The target was a GNAT family N-acetyltransferase from Mangrovimonas.

Target sequence: MSKNSLPVLKTKRLLLRALKSEDWKMISFLRSDPKINEFVDRPKAETKEAALAFINKIINPVDGPPAQYWGICLRSKDSIIGTVCLWNFSEDRTQAELGYDLNYEFQGKGYMNECLNEILRFGFQYLNLKEISAMTHYNNVASMKLLERLGFLKEAKPFEEDPNLLIFRKSNPNAH

Starting binder sequence: DEEIERLRELALERIKSIEKVFRLRRRISKNHFNFRARLKDGSYVVVQIRRKDGKIRIWIDDHQ

The predicted pose of the binder on its target:
Amino acid sequence: MSKNSLPVLKTKRLLLRALKSEDWKMISFLRSDPKINEFVDRPKAETKEAALAFINKIINPVDGPPAQYWGICLRSKDSIIGTVCLWNFSEDRTQAELGYDLNYEFQGKGYMNECLNEILRFGFQYLNLKEISAMTHYNNVASMKLLERLGFLKEAKPFEEDPNLLIFRKSNPNAH
Amino acid sequence: DEEIERLRELALERIKSIEKVFRLRRRISKNHFNFRARLKDGSYVVVQIRRKDGKIRIWIDDHQ
């Protein structure tokens, strides 16, 4: 069940699906391109081998809950233009962390806003999360504006271990 | 406490790419912990540590 439990999600223009080995070129680009990663200090995946290893870690977790991790496609295309995930679930499974990226050639078209609206719906309604959080660099104005537009609220204090990272949270609008 | 410090030390021993493991980020369950860590290349990750069947599994999670 958990191996194949990641649902395909659809929006007006997007399809959100599990990663596959054929995604390795775009995964390598998304995780390694200096413009895309300007505000994120995450490990690079510059080689085919590194990108395939990242994909395999996501789709075949050895010993953990299945990652809720999607490749973002335009409905008519098989290649991904970005990724989105819910991860780092709390012990009672009522909280999770949101992560996302998008190829800069597809930015400014409302795609990530459309994607994240569906991910929030999925997280709050299907997974019954009470809260979703995200962290973003204080200079990443586009990300901050997107999160605010989606109804996230910025915490007063930044992330303890890195004060350049702002924490945003959104509560489930239907939680009691 | 002594268990948390031991787990941090074990992560440094097993994963050579780790430069520093910070304090406990979150206790996910009795047997599952995560820590923020800095790698030698300057990047930041979450290190997950889980005990199961008398074994300790440690892995890097970099989904951000």

All structures and changes in binding described here were computed, and none was measured.

The first variant was F22->Y/R23->H/R50->W. Binder F22 had rested on target E161, binder R23 had formed salt bridges with target E160 and E161, and binder R50 had held target D63 by a salt bridge and a hydrogen bond. Binding was expected to stay about the same, so the starting sequence remained the working design. The tyrosine reached target F159 as well as E161, the histidine only grazed F159, and the tryptophan lay against target G64 and P65. New contacts may have offset the lost charge pairs, or those pairs may have been worth little.

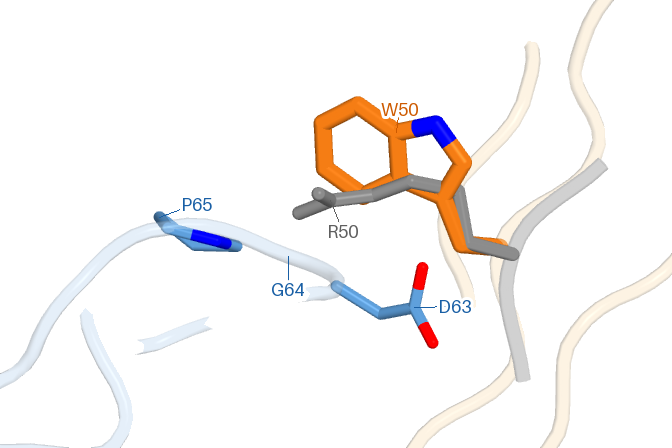
R50->W, with the old side chain in gray, the new one in orange and target D63, G64 and P65 in blue. Here and below, any dashes link polar atoms that lie close in one sampled model; the description keeps to bonds found in a majority of the models.

R25->H/R50->N/K52->P replaced three basic residues, the first paired with target E97 and the others with target D63. This was expected to hurt. The variant could not be placed reliably on the target, so its contacts were unknown. Lost charge attraction was one possible cause, and proline, which lacks the backbone NH used in strand pairing, was another.

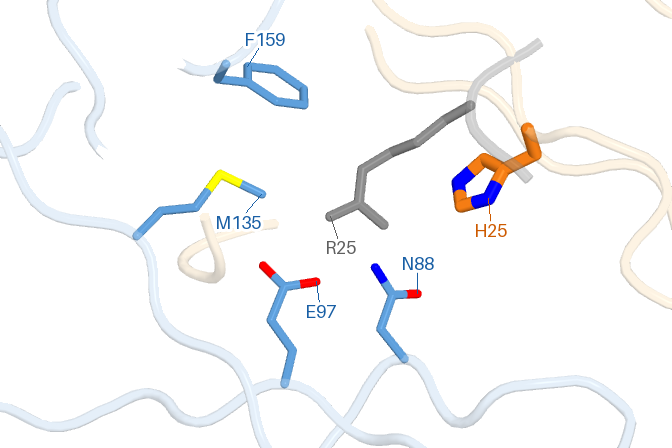
R25->H, overlaid on the working design's pose, near target N88, E97, M135 and F159.

In L39->R/S43->T/D62->K, binder L39 had brushed target P43, and binder S43 had sat against target R42 and P43. Binder D62 had formed salt bridges with target R31 and K57 while touching P43 and F54. The mutations were expected to hurt badly, and no dependable pose emerged. A lysine between two positive target residues would probably be repelled, although that mutation was not tested alone.

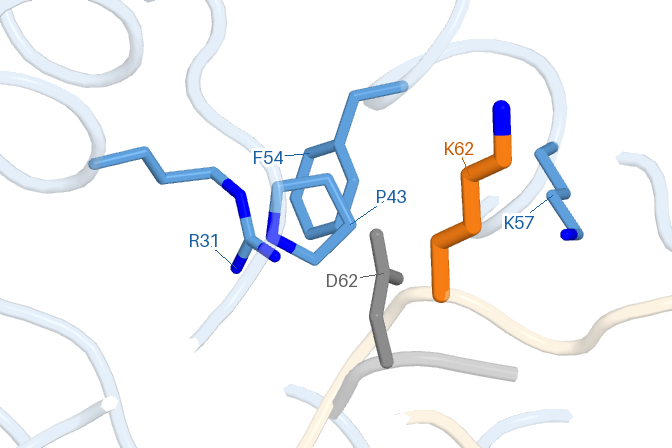
D62->K beside target R31, P43, F54 and K57.

Next came R23->P/Y44->R/H63->F. Binder R23 had paired with target E160 and E161, binder Y44 had shared a backbone hydrogen bond with target D41, and binder H63, in the terminal loop, had touched target I58, Y69 and W87. The set was expected to help greatly and became the working design. The phenylalanine kept the histidine's partners and added target F54, K57 and A67. The arginine preserved the backbone bond and gained a salt bridge to target D162, while the proline hardly reached target E161. Better filling of a largely hydrophobic pocket and the new charge pair were both plausible contributors, but their shares could not be separated.

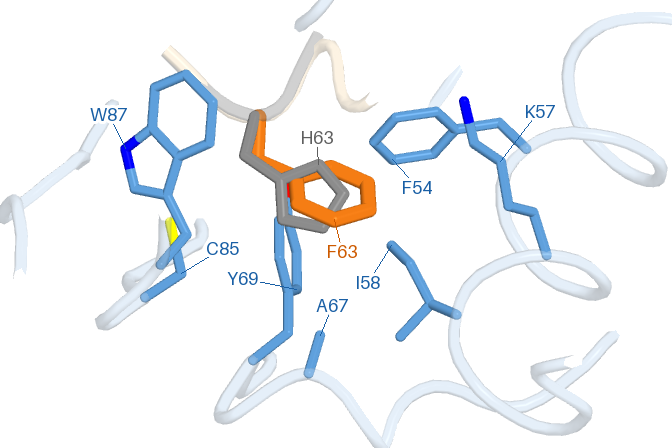
H63->F among target F54, K57, I58, A67, Y69 and W87.

N31->D/N34->M/Q64->R altered three amides. The backbone of binder N31 had bonded to target E91, and binder N34, in the second strand, had hydrogen-bonded to target N88 and the F89 backbone. Binder Q64 had touched target V40 and W87, with a backbone bond to R42. The variant was expected to hurt severely and gave no trustworthy pose. Methionine could not reproduce asparagine's hydrogen bonds, and arginine may have fitted poorly at the binder's end.

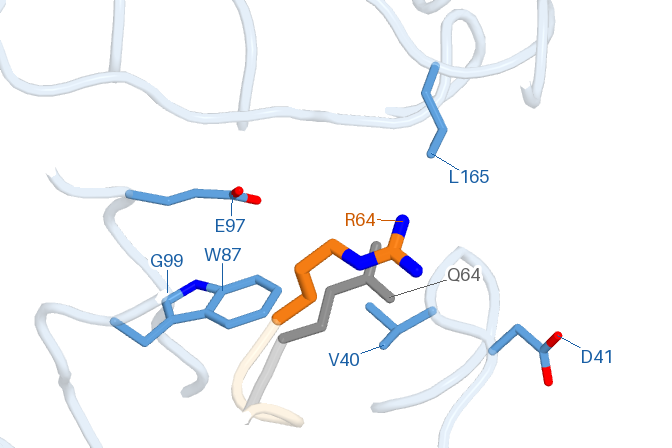
Q64->R near target V40, D41, W87 and E97.

Before H32->S/R36->Q/F63->L, binder H32 had touched target E91, binder R36 had paired with target E97 and leaned on F159, and binder F63 had filled the hydrophobic pocket. The change was expected to hurt a great deal. Serine still reached target E91, but glutamine kept only the F159 contact, and leucine lost target K57 and A67. The missing salt bridge and a less completely filled pocket were the likely costs.

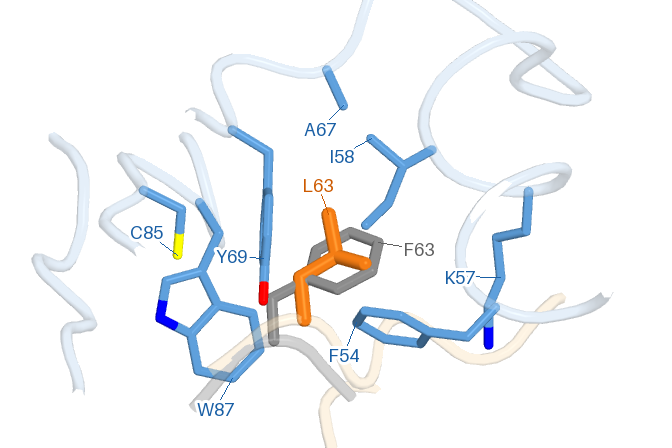
F63->L among target F54, K57, I58, A67, Y69 and W87.

L39->R/R44->K/R57->K involved three strands. Binder L39 had skimmed target P43, binder R44 had engaged target D41 and D162, and binder R57 had paired with target D63. These mutations were expected to hurt markedly. Yet both lysines kept the salt bridges, and the new arginine still skimmed target P43. Binder R25 came near the like-charged target R169, but otherwise the contacts offered little explanation.

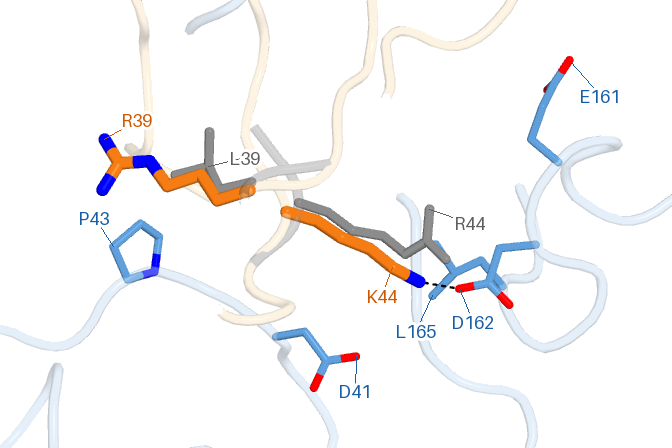
R44->K and L39->R with target D41, P43 and D162.

In F22->L/R36->V/Q64->P, the original residues had met target E161, target E97 and F159, and target V40, R42 and W87, respectively. The combination was expected to hurt heavily. The binder shifted, leaving leucine without a steady partner, valine on target F159 alone and proline against target G99. Binder N34 also lost its bond to the target F89 backbone, suggesting that the disturbance spread beyond the mutated sites.

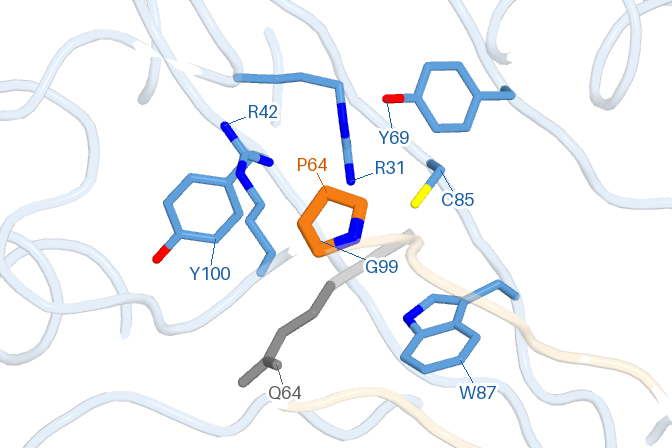
Q64->P near target R42, Y69, W87 and G99.

I28->E/K30->R/R57->L changed two loop positions and one in the fourth strand. Binder I28 had lacked a stable contact, the backbone of binder K30 had bonded to target E91, and binder R57 had paired with target D63. This was expected to help, and the variant became the working design. The glutamate lay against target S90 and E91 and bonded to the E91 backbone, despite their like charges. The new arginine made no lasting contact, and the leucine rested on target D63. Binder R26 and S29 also gained hydrogen bonds to target N88 and E91, respectively, so a better seated loop may have outweighed the repulsion.

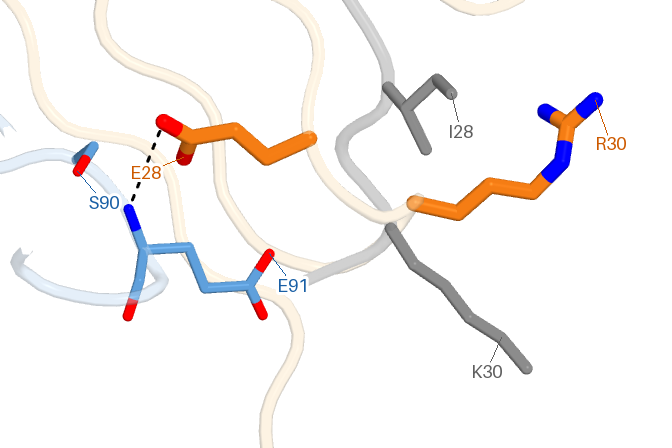
I28->E and K30->R beside target S90 and E91.

S17->T/L24->N/L57->R changed two loop residues with no steady target contact, along with the leucine on target D63. It was expected to hurt. The restored arginine paired with target D63 and touched V62, but binder E28 lost its hold on target S90 and the E91 backbone. The regained salt bridge apparently did not make up for a loosened loop.

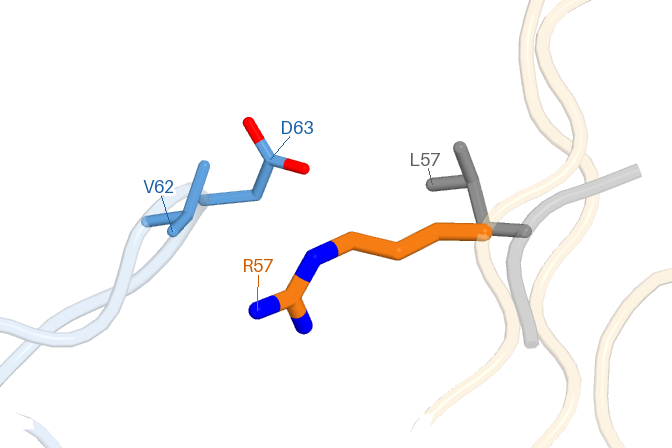
L57->R beside target V62 and D63.

L10->E/D53->G/L57->R replaced the same leucine on target D63, together with a helix residue and a loop residue that had no regular target partner. The set was expected to hurt substantially. Arginine again paired with target D63, while binder K52 lost that pairing and binder W59 left target V62. Glutamate and glycine stayed off the target, though they might have destabilized the binder's own fold.

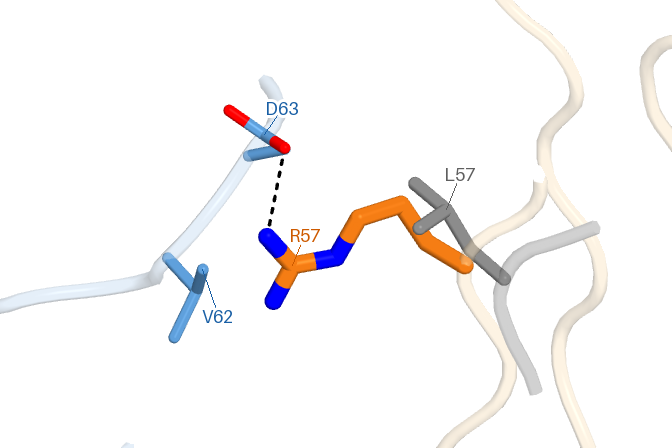
L57->R with target V62 and D63.

In L24->N/K55->R/L57->R, only binder L57 had consistently touched the target, at D63. The variant was expected to hurt sharply, and its placement was too uncertain for contacts to explain why. It shared two mutations with the milder S17->T/L24->N/L57->R, a hint that even conservative swaps away from the interface could matter.

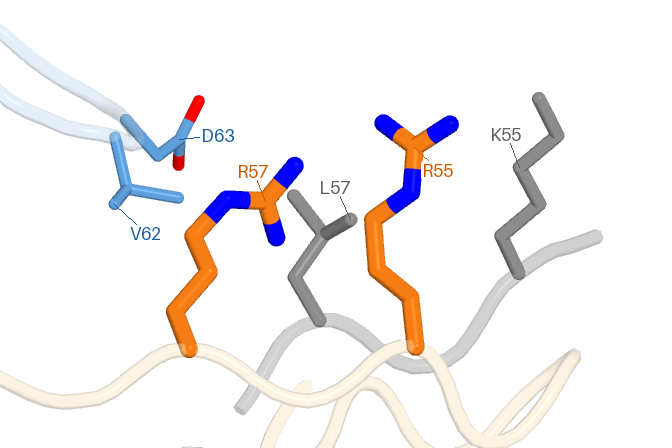
L57->R and K55->R, overlaid on the working design's pose, near target V62 and D63.

H32->Y/N34->K/L57->R followed. Binder H32 had touched target E91, binder N34 had bonded to target N88 and F89, and binder L57 had lain on target D63. The mutations were expected to hurt considerably. Each new side chain kept those partners, but binder R26 lost target N88 and S90, and binder E28 also left S90. Bulkier residues in the second strand may have displaced the neighboring loop.

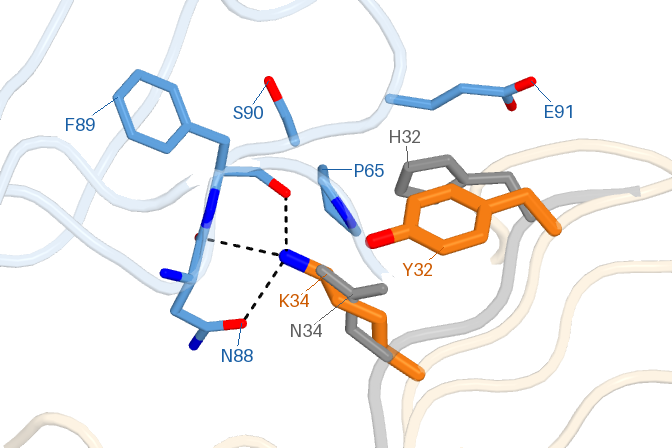
N34->K and H32->Y near target N88, F89, S90 and E91.

With H32->Y/V45->L/W59->R, the residues replaced had rested on target E91, target P43, and target V62 and D63, respectively. This was expected to hurt greatly, and no reliable binding arrangement was found. Losing tryptophan's broad nonpolar face or crowding target P43 could have contributed.

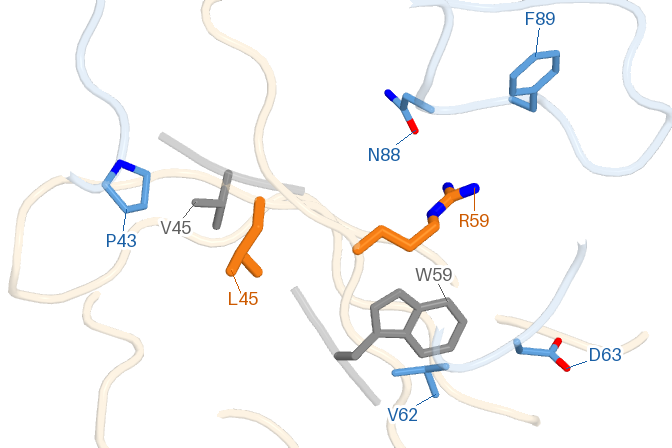
W59->R and V45->L, overlaid on the working design's pose, near target P43, V62 and D63.

P23->A/D62->E/Q64->N changed a proline on target E161, the aspartate paired with target R31 and K57, and the glutamine against target V40 and W87. It was expected to hurt badly. Alanine lost contact, glutamate kept the salt bridge to target K57 but not R31, and asparagine no longer reached target V40. Since the two terminal-loop swaps preserved charge and polarity, side-chain length probably mattered there.

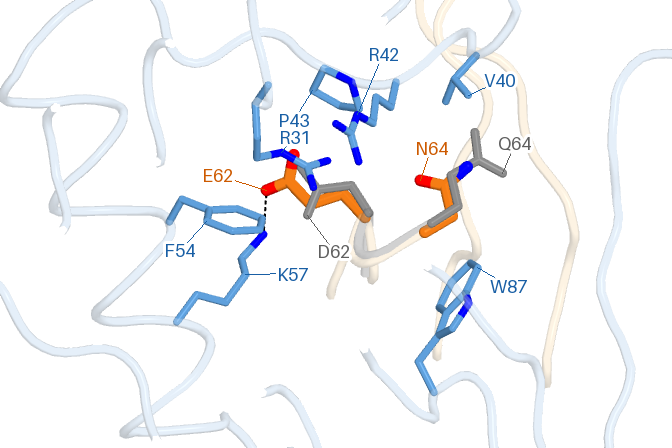
D62->E and Q64->N among target R31, V40, R42, K57 and W87.

Before E28->R/R44->K/D62->W, binder E28 had engaged target S90 and E91, binder R44 had paired with target D41 and D162, and binder D62 with target R31 and K57. The variant was expected to hurt severely. Lysine retained its salt bridges, but tryptophan lay on target P43, F54 and K57 without any charge pairing. The new arginine had no steady partner, and binder R26 and S29 lost hydrogen bonds. Added bulk seemed unable to replace the acid's pairing and the loop's grip.

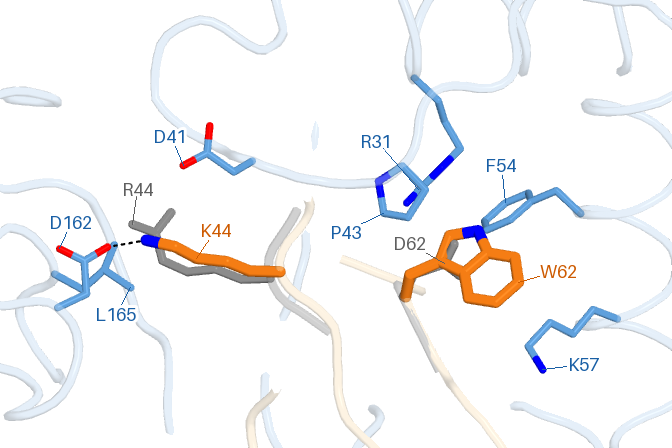
D62->W and R44->K with target R31, D41, F54, K57 and D162.

In E28->K/Q48->N/F63->E, binder E28 had lain along target S90 and E91, binder Q48 had grazed target N88, and binder F63 had occupied the hydrophobic pocket. The set was expected to hurt strongly. Neither lysine nor asparagine held a contact, and the new glutamate touched only target Y69 and W87. Placing a charge among nonpolar groups likely carried a high cost in lost hydration.

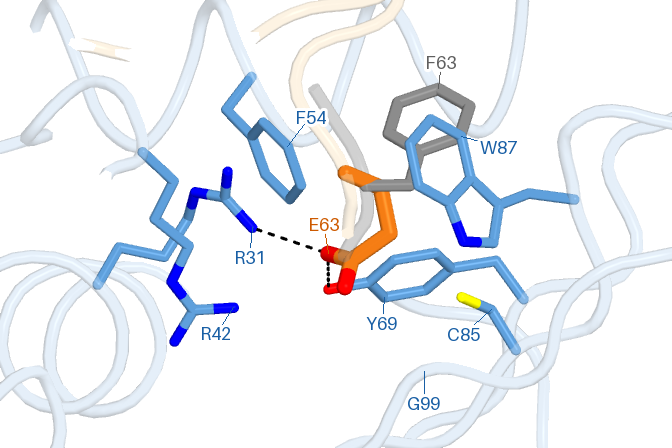
F63->E near target F54, Y69, C85 and W87.

R26->H/S43->T/D61->N replaced an arginine that had met target N88 and S90, a serine on target R42 and P43, and an aspartate on target W87. It was expected to hurt a great deal. Histidine only brushed target Q95, although threonine added target D41 and asparagine bonded to target K57. Binder E28 and N34 also lost contacts, so a weaker hold along target N88 to E91 may have outweighed those gains.

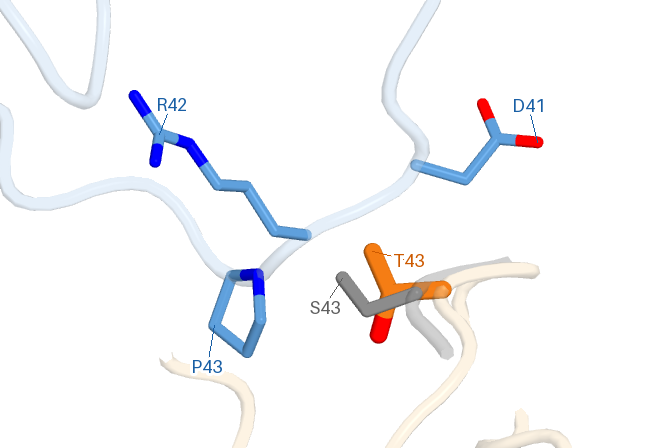
S43->T beside target D41, R42 and P43.

The best design overall combined R23->P/Y44->R/H63->F with I28->E/K30->R/R57->L and was predicted to bind far better than the start.

Final binder sequence: DEEIERLRELALERIKSIEKVFPLRRRESRNHFNFRARLKDGSRVVVQIRRKDGKILIWIDDFQ

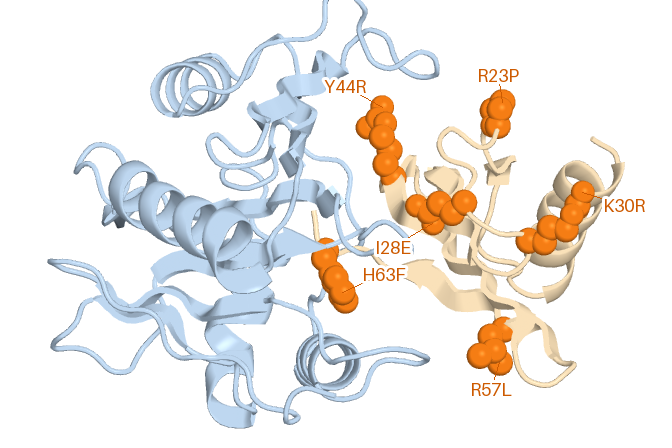
The final complex, with the target in pale blue, the binder in pale orange and side chains that differ from the start as orange spheres.

Because mutations always came in groups, the preferences of single positions remained inferences. The predictions favored a terminal loop with phenylalanine at binder position 63, in the pocket lined by target F54, I58, Y69 and W87. They favored flanking it with a short acid at 62, between target R31 and K57, and a glutamine at 64, long enough to reach target V40. Along the strands, the preferred binder had arginine at 44 facing target D41 and D162, arginine at 36 facing target E97, small residues at 43 and 45 against target P43, and leucine and tryptophan at 57 and 59 near target V62 and D63.

The predictions also favored a close fit along target N88 to E91, supplied by binder R26, E28, S29, H32 and N34. They went against variants that enlarged binder positions 32 or 34, made 28 basic, replaced the aspartate at 62, or put a smaller or charged residue at 63. Keeping or restoring a salt bridge was not enough to preserve predicted binding when the surrounding fit loosened.